Student: The target is a DUF3944 domain-containing protein: MTKLTSEEISNLRSELANNPEALEALDVIEEWDGDLADAAESLATRNGIEGVENNADLRWFTEILRQCHGHICQPKYKKFRENYLPALIGVVAEFLAGSLKFKPLVAGLIATPVAIYIEKEGMENFCKSYDPNA

The starting binder is: RTVRDVLERLDVSDPKARIAVEAGRAVLDRPELPPSFQEENGFKVYITPDRVRMTLKNDDAILDIRAYSDGTARAVFYDKETGESTVKKVQLPQ

Predicted starting complex, target first:
Amino acid sequence: MTKLTSEEISNLRSELANNPEALEALDVIEEWDGDLADAAESLATRNGIEGVENNADLRWFTEILRQCHGHICQPKYKKFRENYLPALIGVVAEFLAGSLKFKPLVAGLIATPVAIYIEKEGMENFCKSYDPNA
Amino acid sequence: RTVRDVLERLDVSDPKARIAVEAGRAVLDRPELPPSFQEENGFKVYITPDRVRMTLKNDDAILDIRAYSDGTARAVFYDKETGESTVKKVQLPQ
Repeated sequence: MTKLTSEEISNLRSELANNPEALEALDVIEEWDGDLADAAESLATRNGIEGVENNADLRWFTEILRQCHGHICQPKYKKFRENYLPALIGVVAEFLAGSLKFKPLVAGLIATPVAIYIEKEGMENFCKSYDPNA
Repeated sequence: RTVRDVLERLDVSDPKARIAVEAGRAVLDRPELPPSFQEENGFKVYITPDRVRMTLKNDDAILDIRAYSDGTARAVFYDKETGESTVKKVQLPQ
């Protein structure tokens, strides 16, 4: 379970100050003591997504990360540099809305904890961890 | 039958379930609950070896309770009309 510190949340608010959906997601992350998975699942529950609690063996957040892997790990995204979080949020939101059929507002909210998770893991580590051929 | 009544009736032999119930009761200890919380309809309880989740989601509010094997629980009551959250935390002694 990846948890953000209060300092990390404060820094992210500054970095994402022009993204109101991201700021709303950070408020929920703070409500859940910085826990990205709990926050993402709470955001999903608040916004009418079904099945968040139904999987006995696999957390919903982990399943979302697995589904994002094929999209995020394409070569065109692996060359993102430092300070790529705002762009990564957008890429994840497009996938959630387009492929997983989330409403655009909901996609923007969920994309924030997903992108933060990927950034903290590092793109290379995330893509290795979720590679079905590794 | 209310969400409070359901919480009072749960078998809490599982320590995670017990602290989830405590957190839920604490966050629902308020002067007034929306009418949608006077019934248990839509209240979901999910207990696994590693976690507990309890939710009620409707037009007025969201109740979201989570507890884990590390002895922590947190309950959030989110009021959809005001956009305000109330948070209660329960932790087992180390």

Tutor: The structures and binding outcomes here are all computed predictions, with no measurements behind them.

Student: What happens to binding when the binder carries Y78->E?

Tutor: Binding probably deteriorates sharply. Y78, on the binder's fourth strand, lies against target R46. Glutamate could in principle pair with that arginine, yet no reliable binding arrangement emerges, suggesting that the ring's broad surface matters more than an opposite charge. The starting design remains our reference, the best so far.

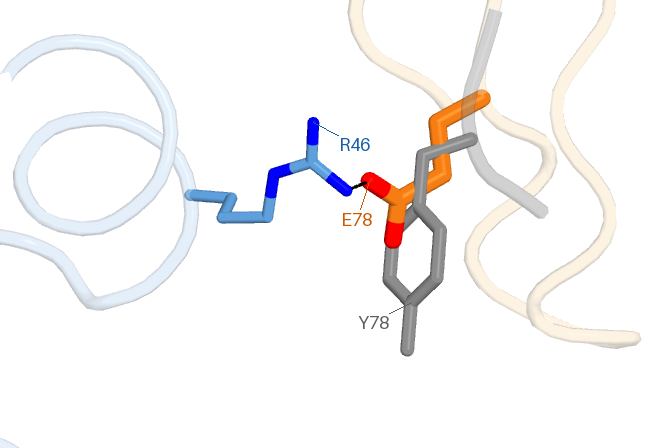
Binder Y78->E beside target R46, with the old side chain gray, the new one orange and target residues blue. Throughout, dashed lines are the polar contacts of just the one model drawn; the discussion ignores those that don't recur across predictions.

Student: Would you expect T55->R + Y78->V to destabilise the complex?

Tutor: Yes, it is likely to be greatly destabilised. Binder T55, on the second strand, only grazes target E53, while Y78 covers target R46. With both swaps, the binder's placement becomes uncertain. Losing the ring is again a plausible cause, though the new arginine may contribute.

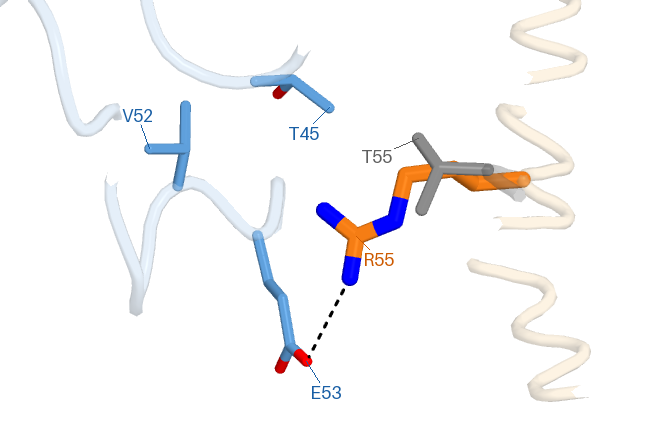
Binder T55->R with target T45, V52 and E53.

Student: Does D64->Q undermine what the reference does well?

Tutor: No, it is predicted to build on it. On the third strand, binder D64 touches target W32 and hydrogen-bonds to target S42. Glutamine keeps both interactions and also packs against that serine. A longer, neutral side chain may fit better on this largely acidic surface. This design becomes the reference.

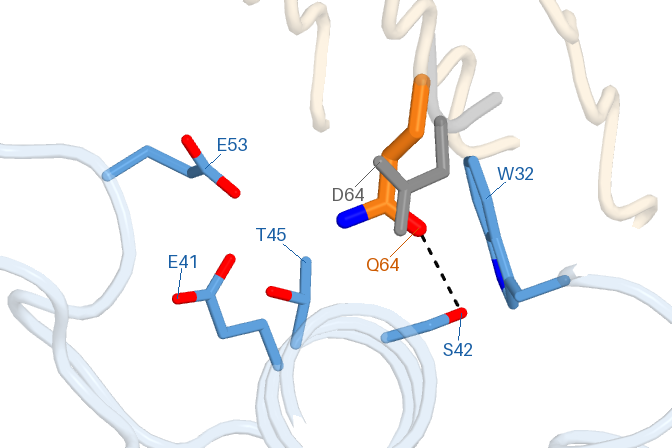
Binder D64->Q among target W32, E41, S42, T45 and E53.

Student: How does binding respond to I62->Q?

Tutor: It probably weakens. Binder I62, also on the third strand, rests against target T45 and R46. Glutamine stays against both and adds hydrogen bonds to target T45 and the backbone of target S42 and R46. Those bonds may not repay the cost of taking an amide out of water.

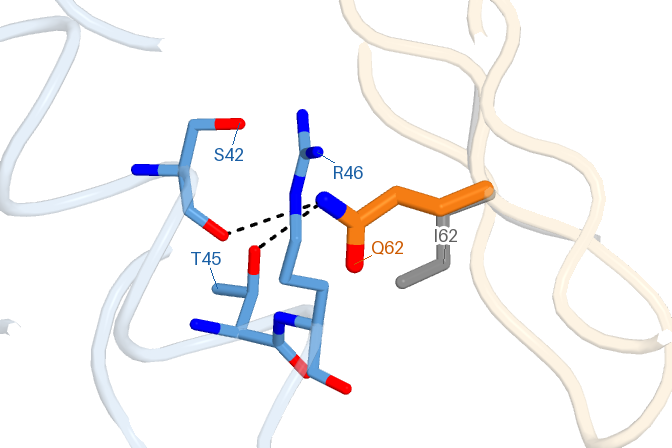
Binder I62->Q with target S42, T45 and R46.

Student: Would R51->Y make the complex less stable?

Tutor: Yes, that is likely. Binder R51 sits in a loop against target R59, bringing positive charges together. Tyrosine removes that repulsion, keeps the contact and adds a hydrogen bond. Binder K57 loses its packing against target T45, but the contacts don't clearly explain the decline.

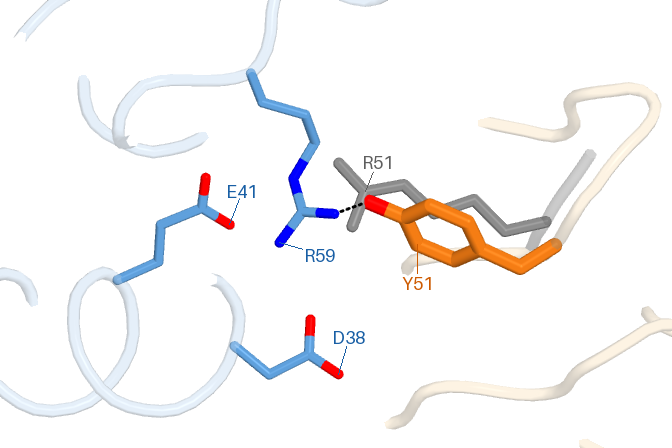
Binder R51->Y near target D38, E41 and R59.

Student: Does Y46->D + R66->K undercut the reference?

Tutor: Yes, it is predicted to undercut it. Binder Y46, on the first strand, hydrogen-bonds to the backbone of target E53 and leans on target A56; aspartate merely brushes the alanine. On the third strand, binder R66 forms salt bridges with target D38, E41 and E53, and lysine loses the last while sitting near positive target R59. Either swap could be responsible.

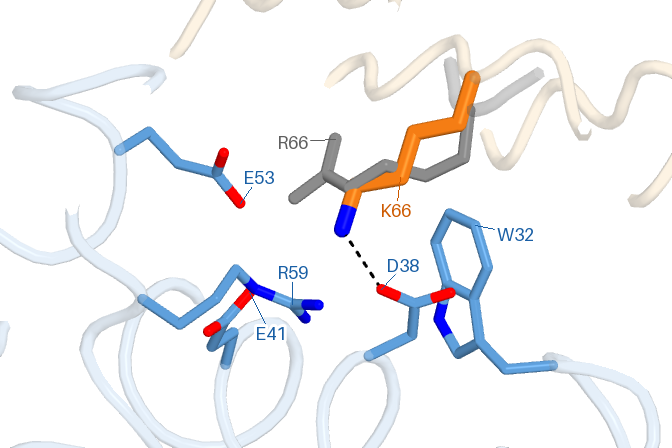
Binder R66->K with target W32, D38, E41, E53 and R59.

Student: What happens to binding with Y78->R?

Tutor: It probably becomes much weaker. Like the tyrosine, the new arginine lies against target R46, but it brings a matching positive charge. Repulsion in place of a favourable ring contact is a reasonable explanation.

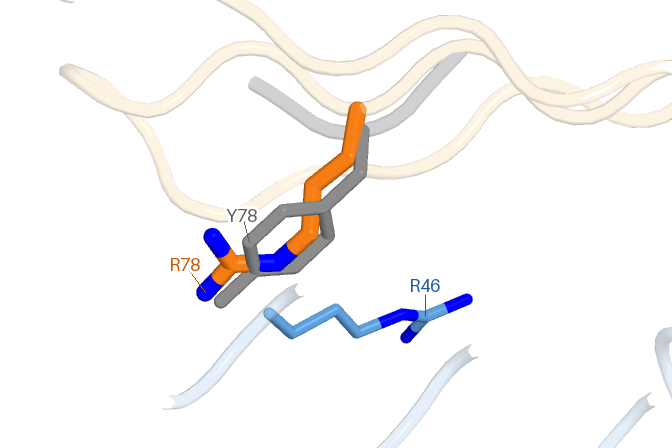
Binder Y78->R beside target R46.

Student: Would you expect I62->Y to destabilise the complex?

Tutor: Yes, probably severely. Tyrosine touches target T45 and R46 just as isoleucine does, so the contacts alone don't account for this. Together with the glutamine trial, it suggests that binder position 62 prefers a compact, nonpolar side chain.

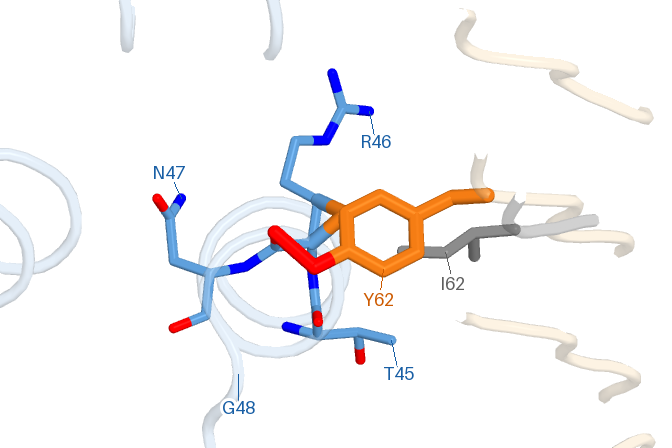
Binder I62->Y with target T45, R46, N47 and G48.

Student: Does Y78->W undermine the reference?

Tutor: No, it is predicted to keep pace. Tryptophan takes over the tyrosine's contact with target R46. Aromatic faces pair well with arginine, which could explain why this swap is tolerated when designs with glutamate, valine or arginine here fare poorly. With no clear gain, the reference keeps Y78.

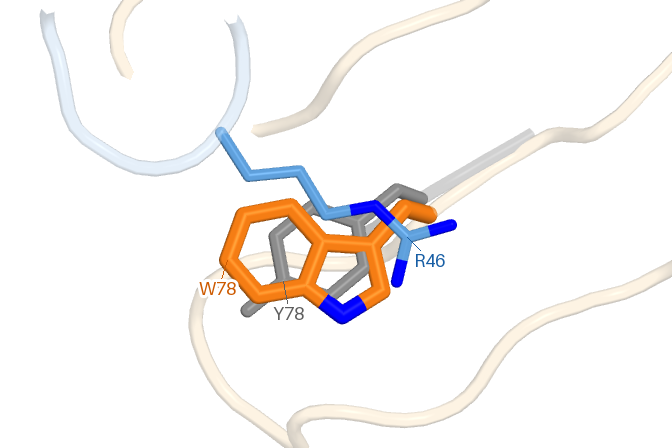
Binder Y78->W beside target R46.

Student: What happens to binding when the binder carries Y46->F + R51->K?

Tutor: Binding probably improves greatly. Lacking the hydroxyl, binder F46 packs against target E53 instead of bonding to its backbone, and leaves target A56. Binder K51 has no lasting target contact, ending that position's encounter with positive target R59.

The binder also shifts: its K57 gains a salt bridge with target E53, while its R53 loses one and settles against target R59. Charge relief and the new seating may both help, but neither swap can be credited alone. Both join Q64 in the new reference.

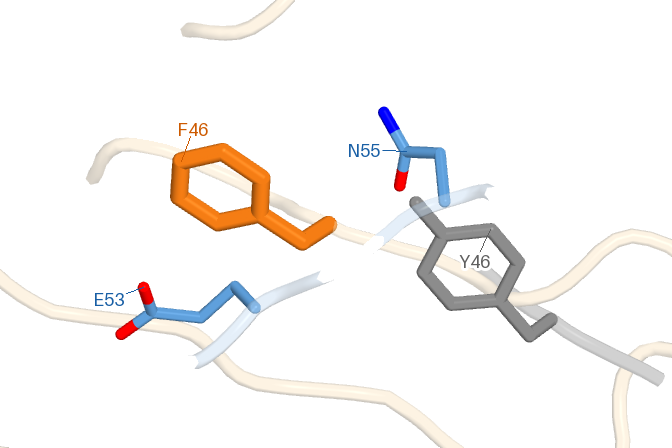
Binder Y46->F near target E53 and N55, with the old binder laid onto the new pose.

Student: Would K57->R + Y68->R destabilise this complex?

Tutor: Yes, a large loss of stability is likely. On the second strand, binder K57 pairs with target E53, whereas arginine only skims target T45. On the third, binder Y68 trades a hydrogen bond to target D38 for arginine's salt bridges to target D35 and D38. The new charge pairs apparently cannot replace what is lost.

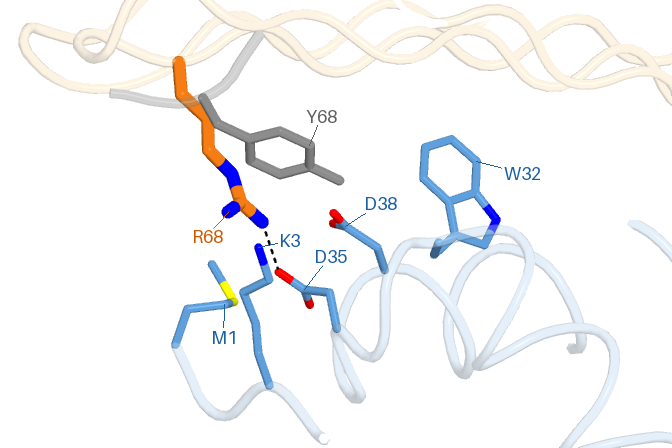
Binder Y68->R with target M1, K3, W32, D35 and D38.

Student: Does K57->Q + Q64->S undermine the reference's strengths?

Tutor: Yes, badly, in the prediction. Binder position 57 again loses its salt bridge to target E53 and hardly reaches target T45. Serine at binder position 64 still touches target W32 but gives up both packing and hydrogen bonding with target S42, perhaps being too short. New salt bridges from binder K51 to target D35 and D38 don't rescue the pair.

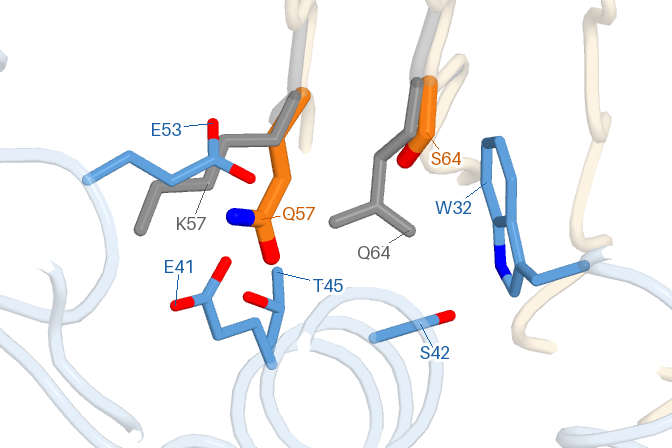
Binder K57->Q + Q64->S with target W32, E41, S42, T45 and E53.

Student: How does binding fare with I47->N + V76->Y?

Tutor: It probably falls steeply. Binder position 47, on the first strand, has no persistent target contact either way, and position 76, on the fourth, meets target W32 as valine or tyrosine. Binder K57 loses its bridge to target E53. Tyrosine might crowd the site, or asparagine might unsettle the binder's sheet; this trial cannot distinguish them.

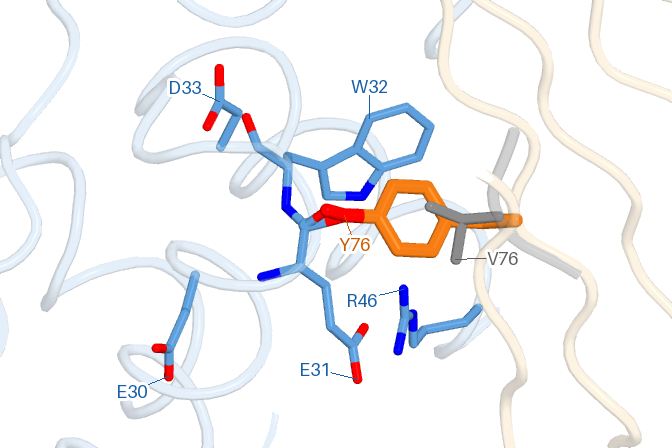
Binder V76->Y among target E30, E31, W32, D33 and R46.

Student: Would you expect I62->L + R66->H to destabilise the complex?

Tutor: Yes, it is likely far less stable. Leucine retains isoleucine's contacts with target T45 and R46. Histidine stays against target W32 and D38, but replaces arginine's salt bridge to that aspartate with a hydrogen bond. The bridge from binder K57 to target E53 also disappears. Lost charge pairing may be the cause, though leucine's different branching could matter too.

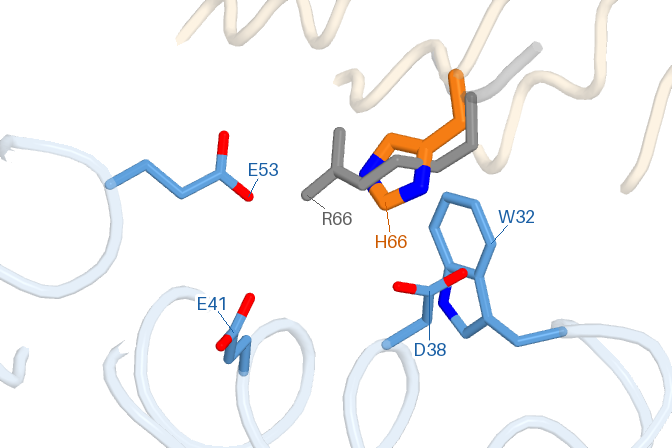
Binder R66->H with target W32, D38, E41 and E53.

Student: Does V52->R set the reference back?

Tutor: No, it is expected to stay about level, and the reference is unchanged. Neither side chain at this binder loop position holds a contact with the target. Target E53 loses its salt bridge with binder K57 but gains one with binder R66, plus a hydrogen bond from binder T55, which may compensate.

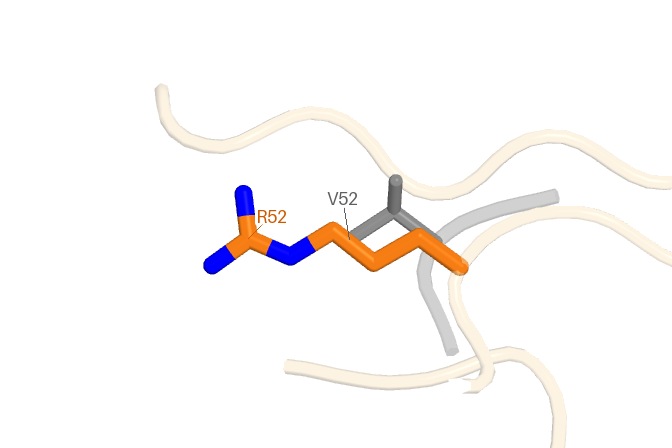
Binder V52->R, with no target residue close enough to be drawn.

Student: What happens to binding with Y68->R alone?

Tutor: It probably deteriorates sharply. The tyrosine's hydrogen bond to target D38 goes, and arginine pairs with target D35 while approaching positive target K3. Binder K57 also loses its bridge to target E53. This swap is enough for a large predicted loss, so the earlier paired trial cannot tell us whether K57->R is harmful itself.

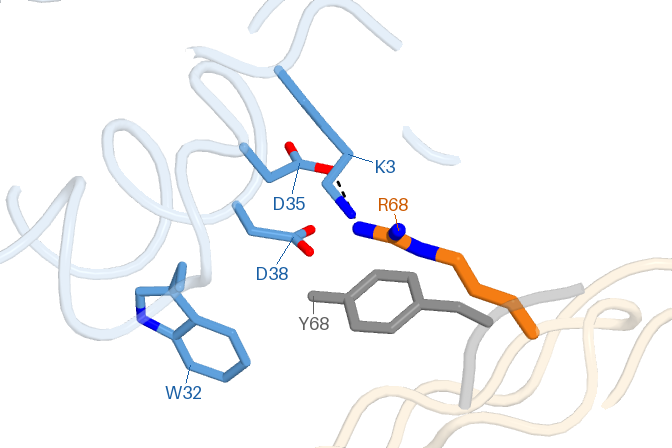
Binder Y68->R with target K3, W32, D35 and D38.

Student: Which design comes out best overall?

Tutor: The one carrying Y46->F + R51->K + D64->Q, predicted to bind far better than the start: RTVRDVLERLDVSDPKARIAVEAGRAVLDRPELPPSFQEENGFKVFITPDKVRMTLKNDDAILQIRAYSDGTARAVFYDKETGESTVKKVQLPQ

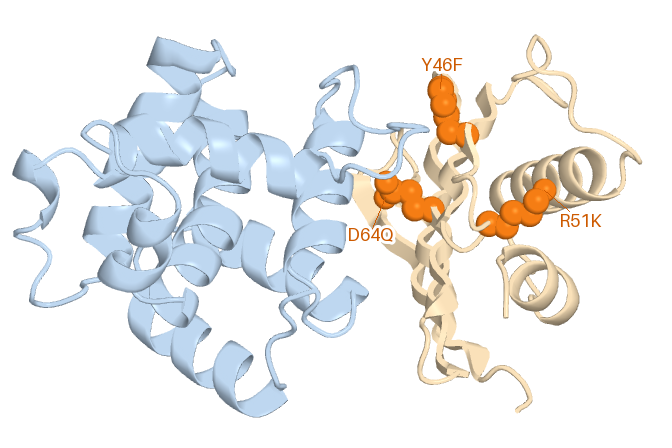
The whole final complex, with the target pale blue, the binder pale orange and side chains that differ from the start as orange spheres.

Student: So what does this target want from a binder?

Tutor: The predictions favour a sheet that combines close packing with well-placed polar groups. On the binder, that means an aromatic ring at 78 against target R46, isoleucine at 62 against target T45 and R46, glutamine at 64 reaching target W32 and S42, and tyrosine at 68 bonding to target D38.

Paired swaps give less direct support for binder F46 with K51, a small V76 against target W32, and positive K57 and R66 facing target E53 and D38 respectively. Binder R74, S85 and V87 also meet the target around E31, but no trial tests them.

The predictions argue against removing the ring at binder position 78, putting polar or bulky groups at 62, or placing arginine at 68. Although this target surface is acidic, it has positive residues of its own, and an extra salt bridge or hydrogen bond is no guarantee of better predicted binding.